Q: The target is a Streptomyces polynucleotide kinase PNKP phosphatase domain-containing protein: MTAEWLNDEPPVAPYVADPALPAAVMCDIDGTLALTGDRHVYDFTRCGVDLLNEPVRYALDAFRRAEGDTIVLLSGRSEDHRAETEEWLARHEVPYDELWMRASGDQRRDDVVKAELFDAHVRHRYAVRMSLDDRDRVVAVWRRMGLPTWQVNYGDF

The starting minibinder is: MARDDRYRREIRGAFISLMRSEVENFRRKMRRAERGEYRKVAREFRRKVRDQAATFPYLIRRR

The predicted pose of the binder on its target:
Amino acid sequence: MTAEWLNDEPPVAPYVADPALPAAVMCDIDGTLALTGDRHVYDFTRCGVDLLNEPVRYALDAFRRAEGDTIVLLSGRSEDHRAETEEWLARHEVPYDELWMRASGDQRRDDVVKAELFDAHVRHRYAVRMSLDDRDRVVAVWRRMGLPTWQVNYGDF
Amino acid sequence: MARDDRYRREIRGAFISLMRSEVENFRRKMRRAERGEYRKVAREFRRKVRDQAATFPYLIRRR
Repeated sequence: MTAEWLNDEPPVAPYVADPALPAAVMCDIDGTLALTGDRHVYDFTRCGVDLLNEPVRYALDAFRRAEGDTIVLLSGRSEDHRAETEEWLARHEVPYDELWMRASGDQRRDDVVKAELFDAHVRHRYAVRMSLDDRDRVVAVWRRMGLPTWQVNYGDF
Repeated sequence: MARDDRYRREIRGAFISLMRSEVENFRRKMRRAERGEYRKVAREFRRKVRDQAATFPYLIRRR
């Protein structure tokens, strides 16, 4: 039972940041930057009413102020909600340079989706300093590959 | 010296901000916890603080 469950984790290649690439920080949105309040965490139709998690925005600003780190948001939210997500980010003045989201109709686990987004858009373009994320499964993926990760807001989803 | 001081101040500030948030989350979870849950909540908080504190020296050094 437990061995079978462990074998379902996505395979991840180790990550060692290449110092010749631009420095970056990765950050999740749901449960990390955006606090759902009264909505169910998977009810993305109401993501525009989420509260800002101020300490996370402050940390992103600090990394940018310190060395101009690129801020890359990786989200398990569907691309179907990109416009609402971008509007929310702008309204709350969240610093970010890139936003990569789950493809429309992709129902795979969040850890699988984010590992693929990382490999497709981040691994070879940036020297990633760290990631901020709330979900245990995703945090485990980042840490297993060797990426320092701050777990925010206790996400056991 | 000034650039290194600025870098360290910014990263330290980010760490403090995130840790304050974790303390508030811990306080909220303890207020909601039933008696049998206190040790689990405390263990999870100690582990999280340990993991994040181990990350800070790594980040405070510029690379």

A: All structures and effects on binding here are a model's predictions, presumably reasonable but not measured.

Q: Does swapping binder valine 41 to leucine hurt or help binding?

A: It is predicted to help, and becomes the baseline. Neither side chain, on helix 2, steadily touches the target, so the benefit may be indirect: binder Phe56 now settles against target Met130 and Pro148.

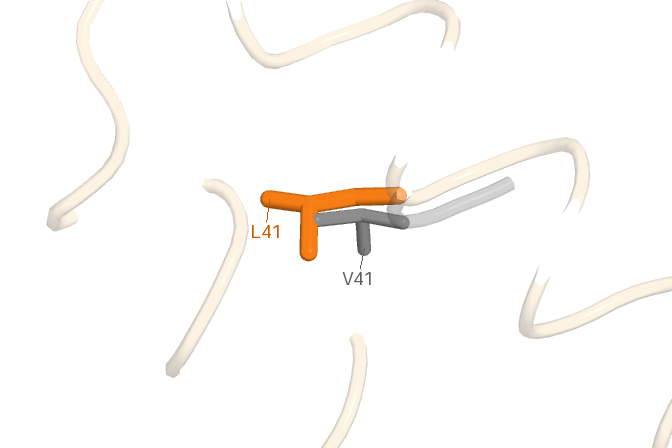
Valine 41 to leucine, old side chain gray and new orange, with no target residue (otherwise blue) near enough to draw. Here and below, any dashes link polar atoms that lie close in one sampled model; the discussion ignores those that don't recur across predictions.

Q: How is binding affected by phenylalanine 26 to tyrosine, glutamate 44 to tyrosine and lysine 48 to isoleucine?

A: Negatively, in the model. Binder Tyr44 hydrogen-bonds to target Asp136 and Gln151, Ile48 rests against target Gln151 and Tyr154, and Tyr26 makes no lasting contact. These added interactions don't explain the decline.

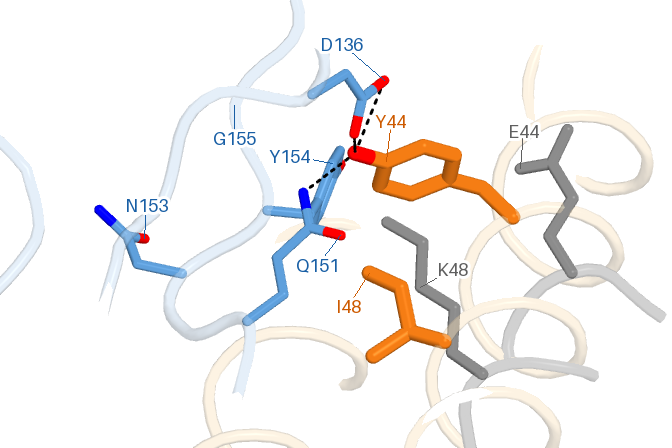
Glutamate 44 to tyrosine and lysine 48 to isoleucine, near target Asp136, Gln151 and Tyr154.

Q: Would leucine 18 to lysine, arginine 32 to histidine and glutamine 52 to threonine loosen the binder's hold?

A: Yes, the predicted hold loosens greatly, and the binder cannot be placed reliably. Its Leu18 normally fills a hydrophobic patch including target Val56, Leu132 and Trp150. Burying a charge there is probably costly, though the other swaps may contribute.

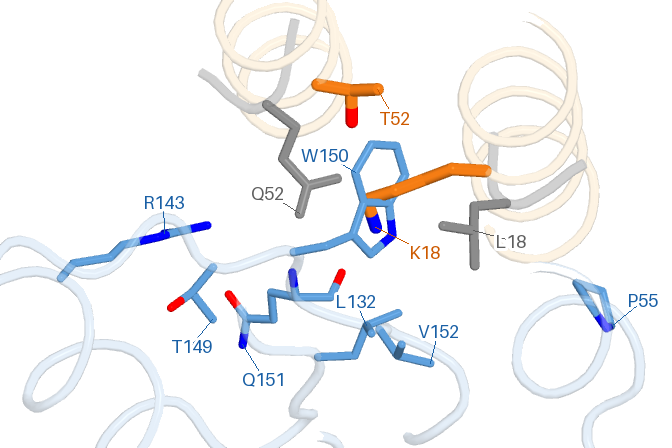
Leucine 18 to lysine and glutamine 52 to threonine, overlaid on the baseline pose near target Leu132, Trp150 and Gln151.

Q: What does alanine 33 to leucine do to complex formation?

A: It is predicted to be strongly disfavoured. This loop position has no stable target contact either way. Binder Leu18 leaves target Ala59, but other contacts form, so the cause is unclear.

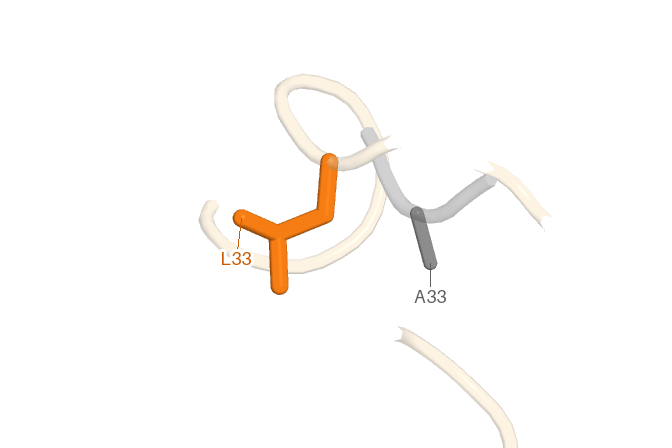
Alanine 33 to leucine, with no target residue close enough to show.

Q: How does glutamate 44 to tyrosine look on its own?

A: Poor; predicted binding deteriorates. Unlike glutamate, the tyrosine reaches target Asp136, Gln151, Tyr154 and Phe157. However, binder Ile11 and Leu18 lose some hydrophobic contact, suggesting that this foothold on helix 2 comes at helix 1's expense.

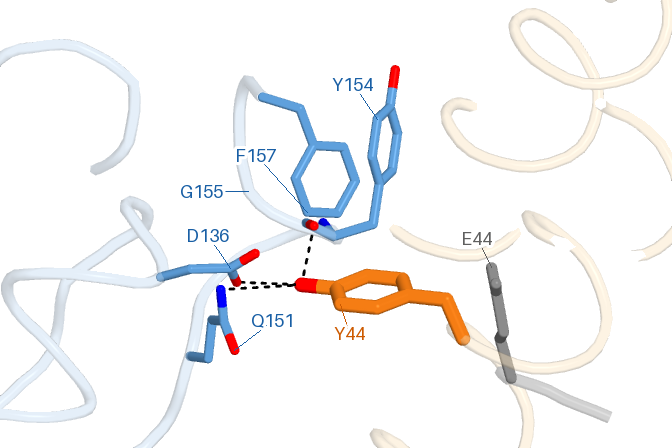
Glutamate 44 to tyrosine, with target Asp136, Gln151, Tyr154 and Phe157.

Q: Does phenylalanine 56 to tyrosine hurt or help?

A: It hurts predicted binding. Binder Phe56 lies against target Met130, Pro148, Thr149 and Trp150, whereas tyrosine finds no settled contact. Its hydroxyl may suit that largely nonpolar surface poorly.

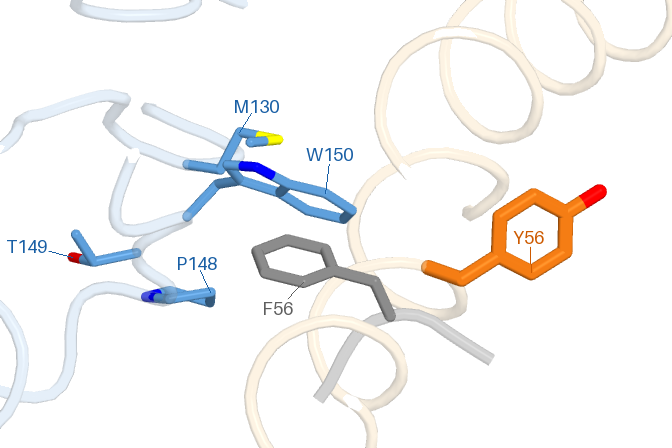
Phenylalanine 56 to tyrosine, beside target Met130, Pro148 and Trp150.

Q: How is binding affected by isoleucine 11 to methionine, arginine 28 to valine and glutamine 52 to tyrosine?

A: Very negatively, by prediction. Binder Met11 keeps isoleucine's partners, and Val28 only grazes target Asp156. Binder Tyr52 stays on target Trp150 but lacks glutamine's hydrogen bond to the target's Gln151 backbone, while binder Phe15 and Met19 lose packing. No single swap can be blamed.

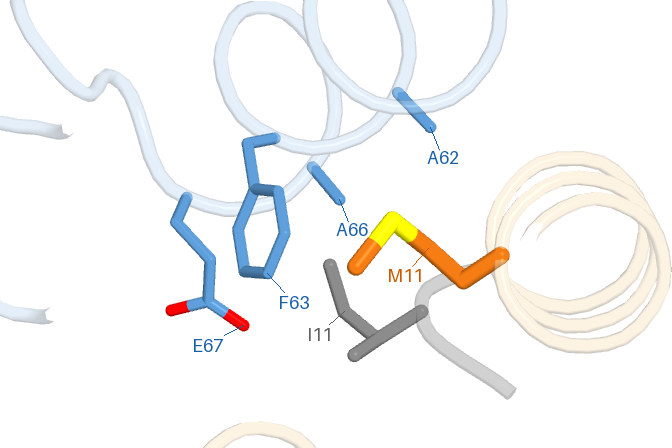
Isoleucine 11 to methionine, with target Ala62, Phe63 and Ala66.

Q: Would serine 21 to glycine, glutamine 52 to histidine and phenylalanine 56 to tyrosine loosen the hold?

A: Yes, sharply in the model, leaving the binding mode uncertain. All three original residues touch the target, Ser21 at target Pro55. Tyr56 is already unfavourable alone, and flexible glycine may also weaken helix 1.

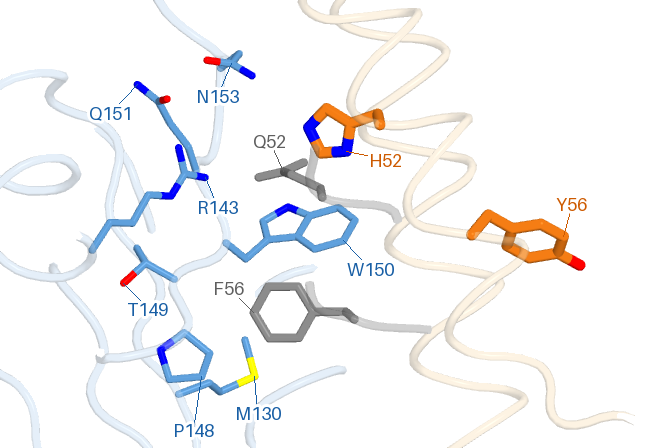
Glutamine 52 to histidine and phenylalanine 56 to tyrosine, overlaid on the baseline pose near target Met130, Trp150 and Gln151.

Q: Predict the effect of aspartate 51 to glutamate on complex formation.

A: It is expected to be about unaffected, so the baseline stays. The longer side chain gains a salt bridge with target Arg143, perhaps offset by the cost of immobilizing it and shedding water.

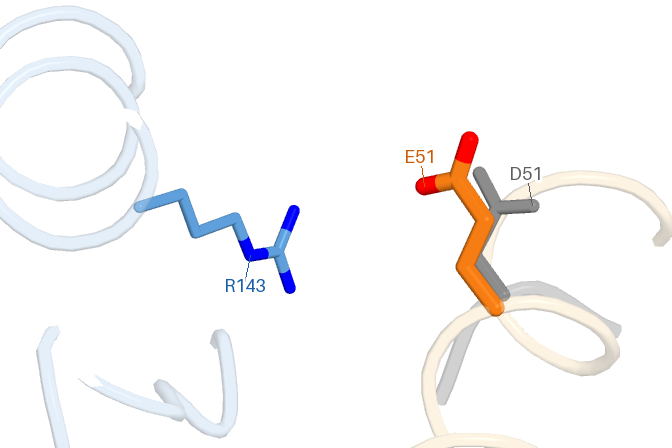
Aspartate 51 to glutamate, beside target Arg143.

Q: How do tyrosine 7 to phenylalanine, leucine 18 to threonine and leucine 59 to methionine look?

A: Very poor; modelled binding falls steeply and the binder shifts. Its Phe7 lacks the hydroxyl that bonds to target Glu67. Polar Thr18 hydrogen-bonds to target Trp150 but abandons most of leucine's patch. Binder Met59 adds contact with target Phe63 and Met130, apparently without compensating.

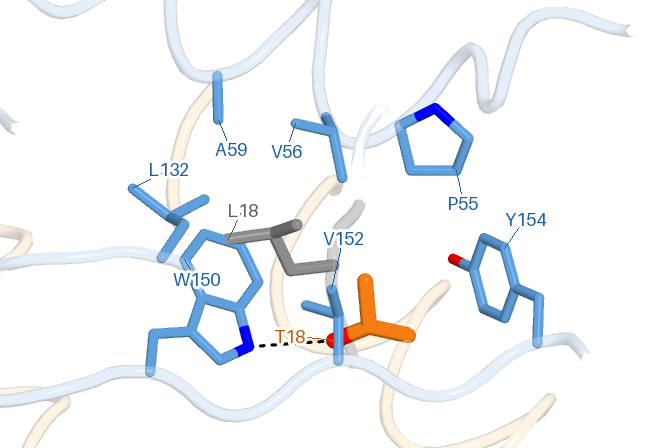
Leucine 18 to threonine, with target Val56, Leu132, Trp150 and Val152.

Q: Do arginine 28 to alanine, arginine 32 to leucine and phenylalanine 56 to tryptophan hurt or help?

A: They hurt, according to the prediction. Binder positions 28 and 32 have no regular target partners before or after. Trp56 loses phenylalanine's seat around target Met130 and Pro148, possibly because its ring is too large.

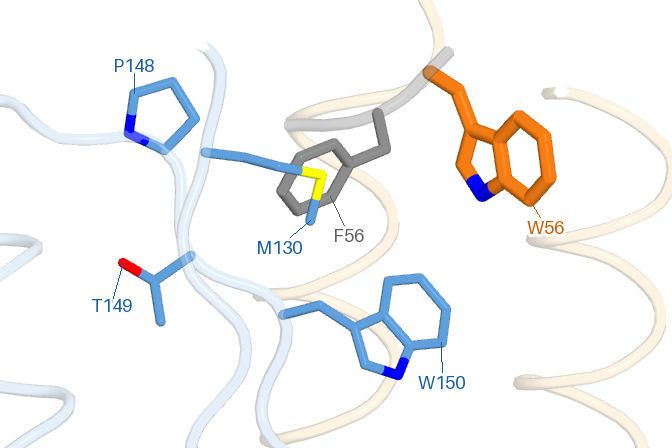
Phenylalanine 56 to tryptophan, near target Met130, Pro148 and Trp150.

Q: How is binding affected by isoleucine 11 to tryptophan, phenylalanine 15 to isoleucine and leucine 18 to alanine?

A: Very negatively in the model, with no dependable placement. The originals form helix 1's hydrophobic face against target Phe63, Met130 and Trp150. Adding bulk at one end and removing it at the other plausibly spoils the fit.

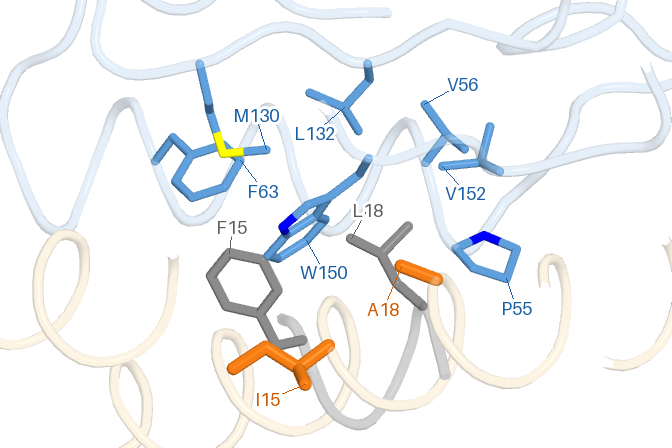
Leucine 18 to alanine and phenylalanine 15 to isoleucine, with target Phe63, Leu132 and Trp150.

Q: Would lysine 48 to isoleucine alone loosen the hold?

A: Yes, the computed hold is far weaker, and the binder's position is uncertain. Its Lys48 merely brushes target Gln151 and Asn153, so those contacts hardly account for the drop.

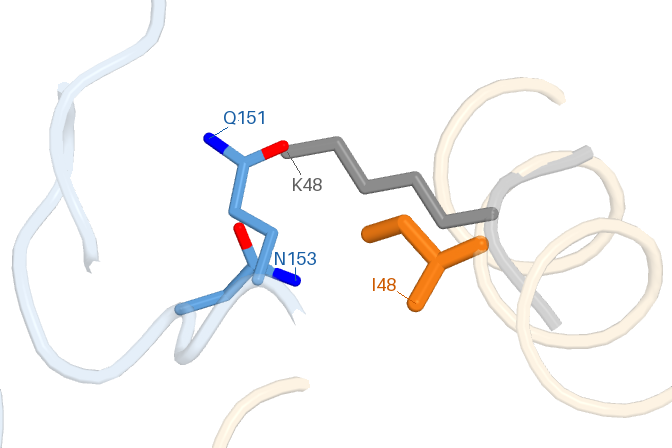
Lysine 48 to isoleucine, overlaid on the baseline pose beside target Gln151 and Asn153.

Q: What do glutamate 22 to leucine, arginine 28 to tyrosine and glutamine 52 to tyrosine do to complex formation?

A: It is predicted to be heavily disfavoured. Binder Leu22 loses glutamate's hydrogen bond to the target's Asn153 backbone, and the binder moves, its Tyr28 meeting target Phe157. Here Tyr52 retains the bond to target Gln151, so that bond alone seems insufficient.

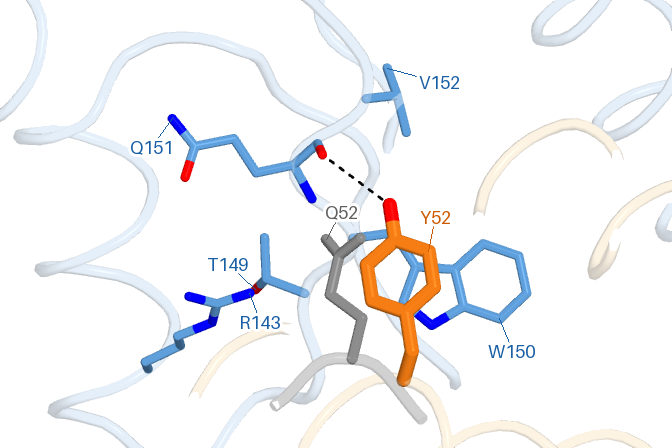
Glutamine 52 to tyrosine, near target Arg143, Trp150 and Gln151.

Q: How do glutamate 22 to valine, lysine 48 to isoleucine and phenylalanine 56 to tryptophan look?

A: Poor; expected binding declines. The binder shifts, its Val22 keeping target Val152 but losing the Asn153 bond. Binder Trp56 disengages, and Ile48 meets target Gln151 and Tyr154. Why this is milder than Ile48 alone is unclear.

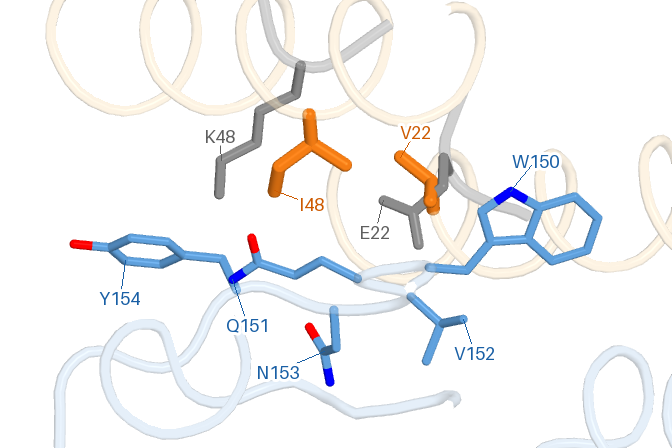
Lysine 48 to isoleucine and glutamate 22 to valine, with target Gln151, Val152, Asn153 and Tyr154.

Q: Do serine 17 to alanine, leucine 18 to valine and glutamine 52 to asparagine hurt or help?

A: They help predicted binding, and all three join the baseline. Binder Asn52 preserves glutamine's contacts and adds a hydrogen bond to target Arg143. Ala17 stays against target Tyr58 and may stabilize helix 1, while the smaller Val18 retains only target Trp150. The gain belongs to the combination, since none is tested alone.

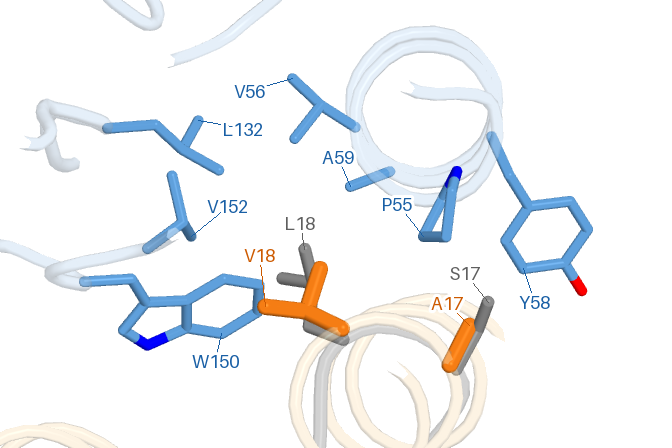
Leucine 18 to valine and serine 17 to alanine, with target Tyr58, Ala59 and Trp150.

Q: How is binding affected by phenylalanine 15 to tyrosine?

A: It isn't, really, in the model, so Phe15 stays. Either ring lies against target Trp150, suggesting room for the hydroxyl, although binder Lys48 loses touch with target Tyr154.

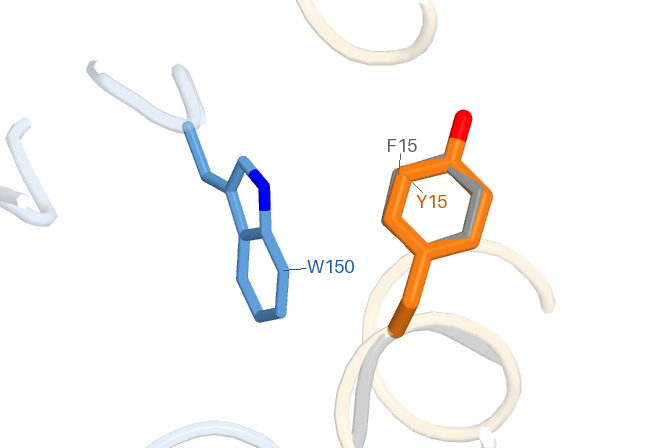
Phenylalanine 15 to tyrosine, beside target Trp150.

Q: Which design comes out best?

A: The one combining Leu41, Ala17, Val18 and Asn52. It is predicted to bind far better than the start, with a confidently modelled interface: MARDDRYRREIRGAFIAVMRSEVENFRRKMRRAERGEYRKLAREFRRKVRDNAATFPYLIRRR

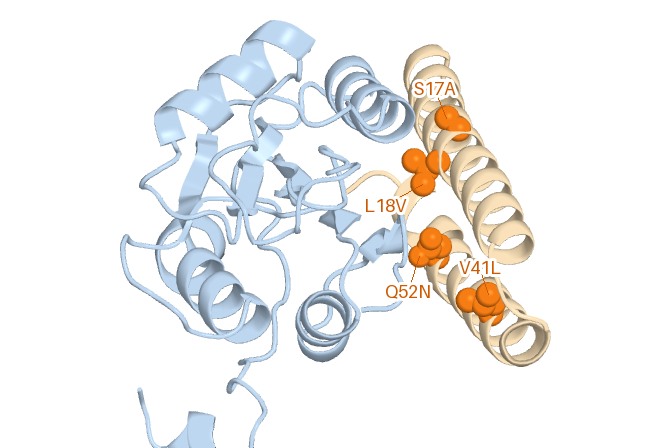
The final complex, target pale blue and binder pale orange, with side chains changed from the start as orange spheres.

Q: What does this target want from a binder?

A: The predictions favour a hydrophobic face, with binder Ile11 on target Phe63, and Ala14, Phe15, Val18 and Leu59 around target Trp150. Binder position 15 accepts phenylalanine or tyrosine, while 18 seems to prefer a medium-sized nonpolar side chain.

Around that face, they favour polar partners: binder Glu22 for the target's Asn153 backbone, Asn52 for target Arg143 and Gln151, and Glu10 for target Arg65. Either acidic residue serves at binder position 51.

They disfavour binder Leu33, Tyr44, Ile48 and Tyr56, each tested alone, although Phe56 itself is not among the final contacts. Rings at 52, tryptophan at 56 and hydrophobic residues at 22 also look unfavourable, but are tested only in combinations. Extra contacts alone do not ensure better predicted binding.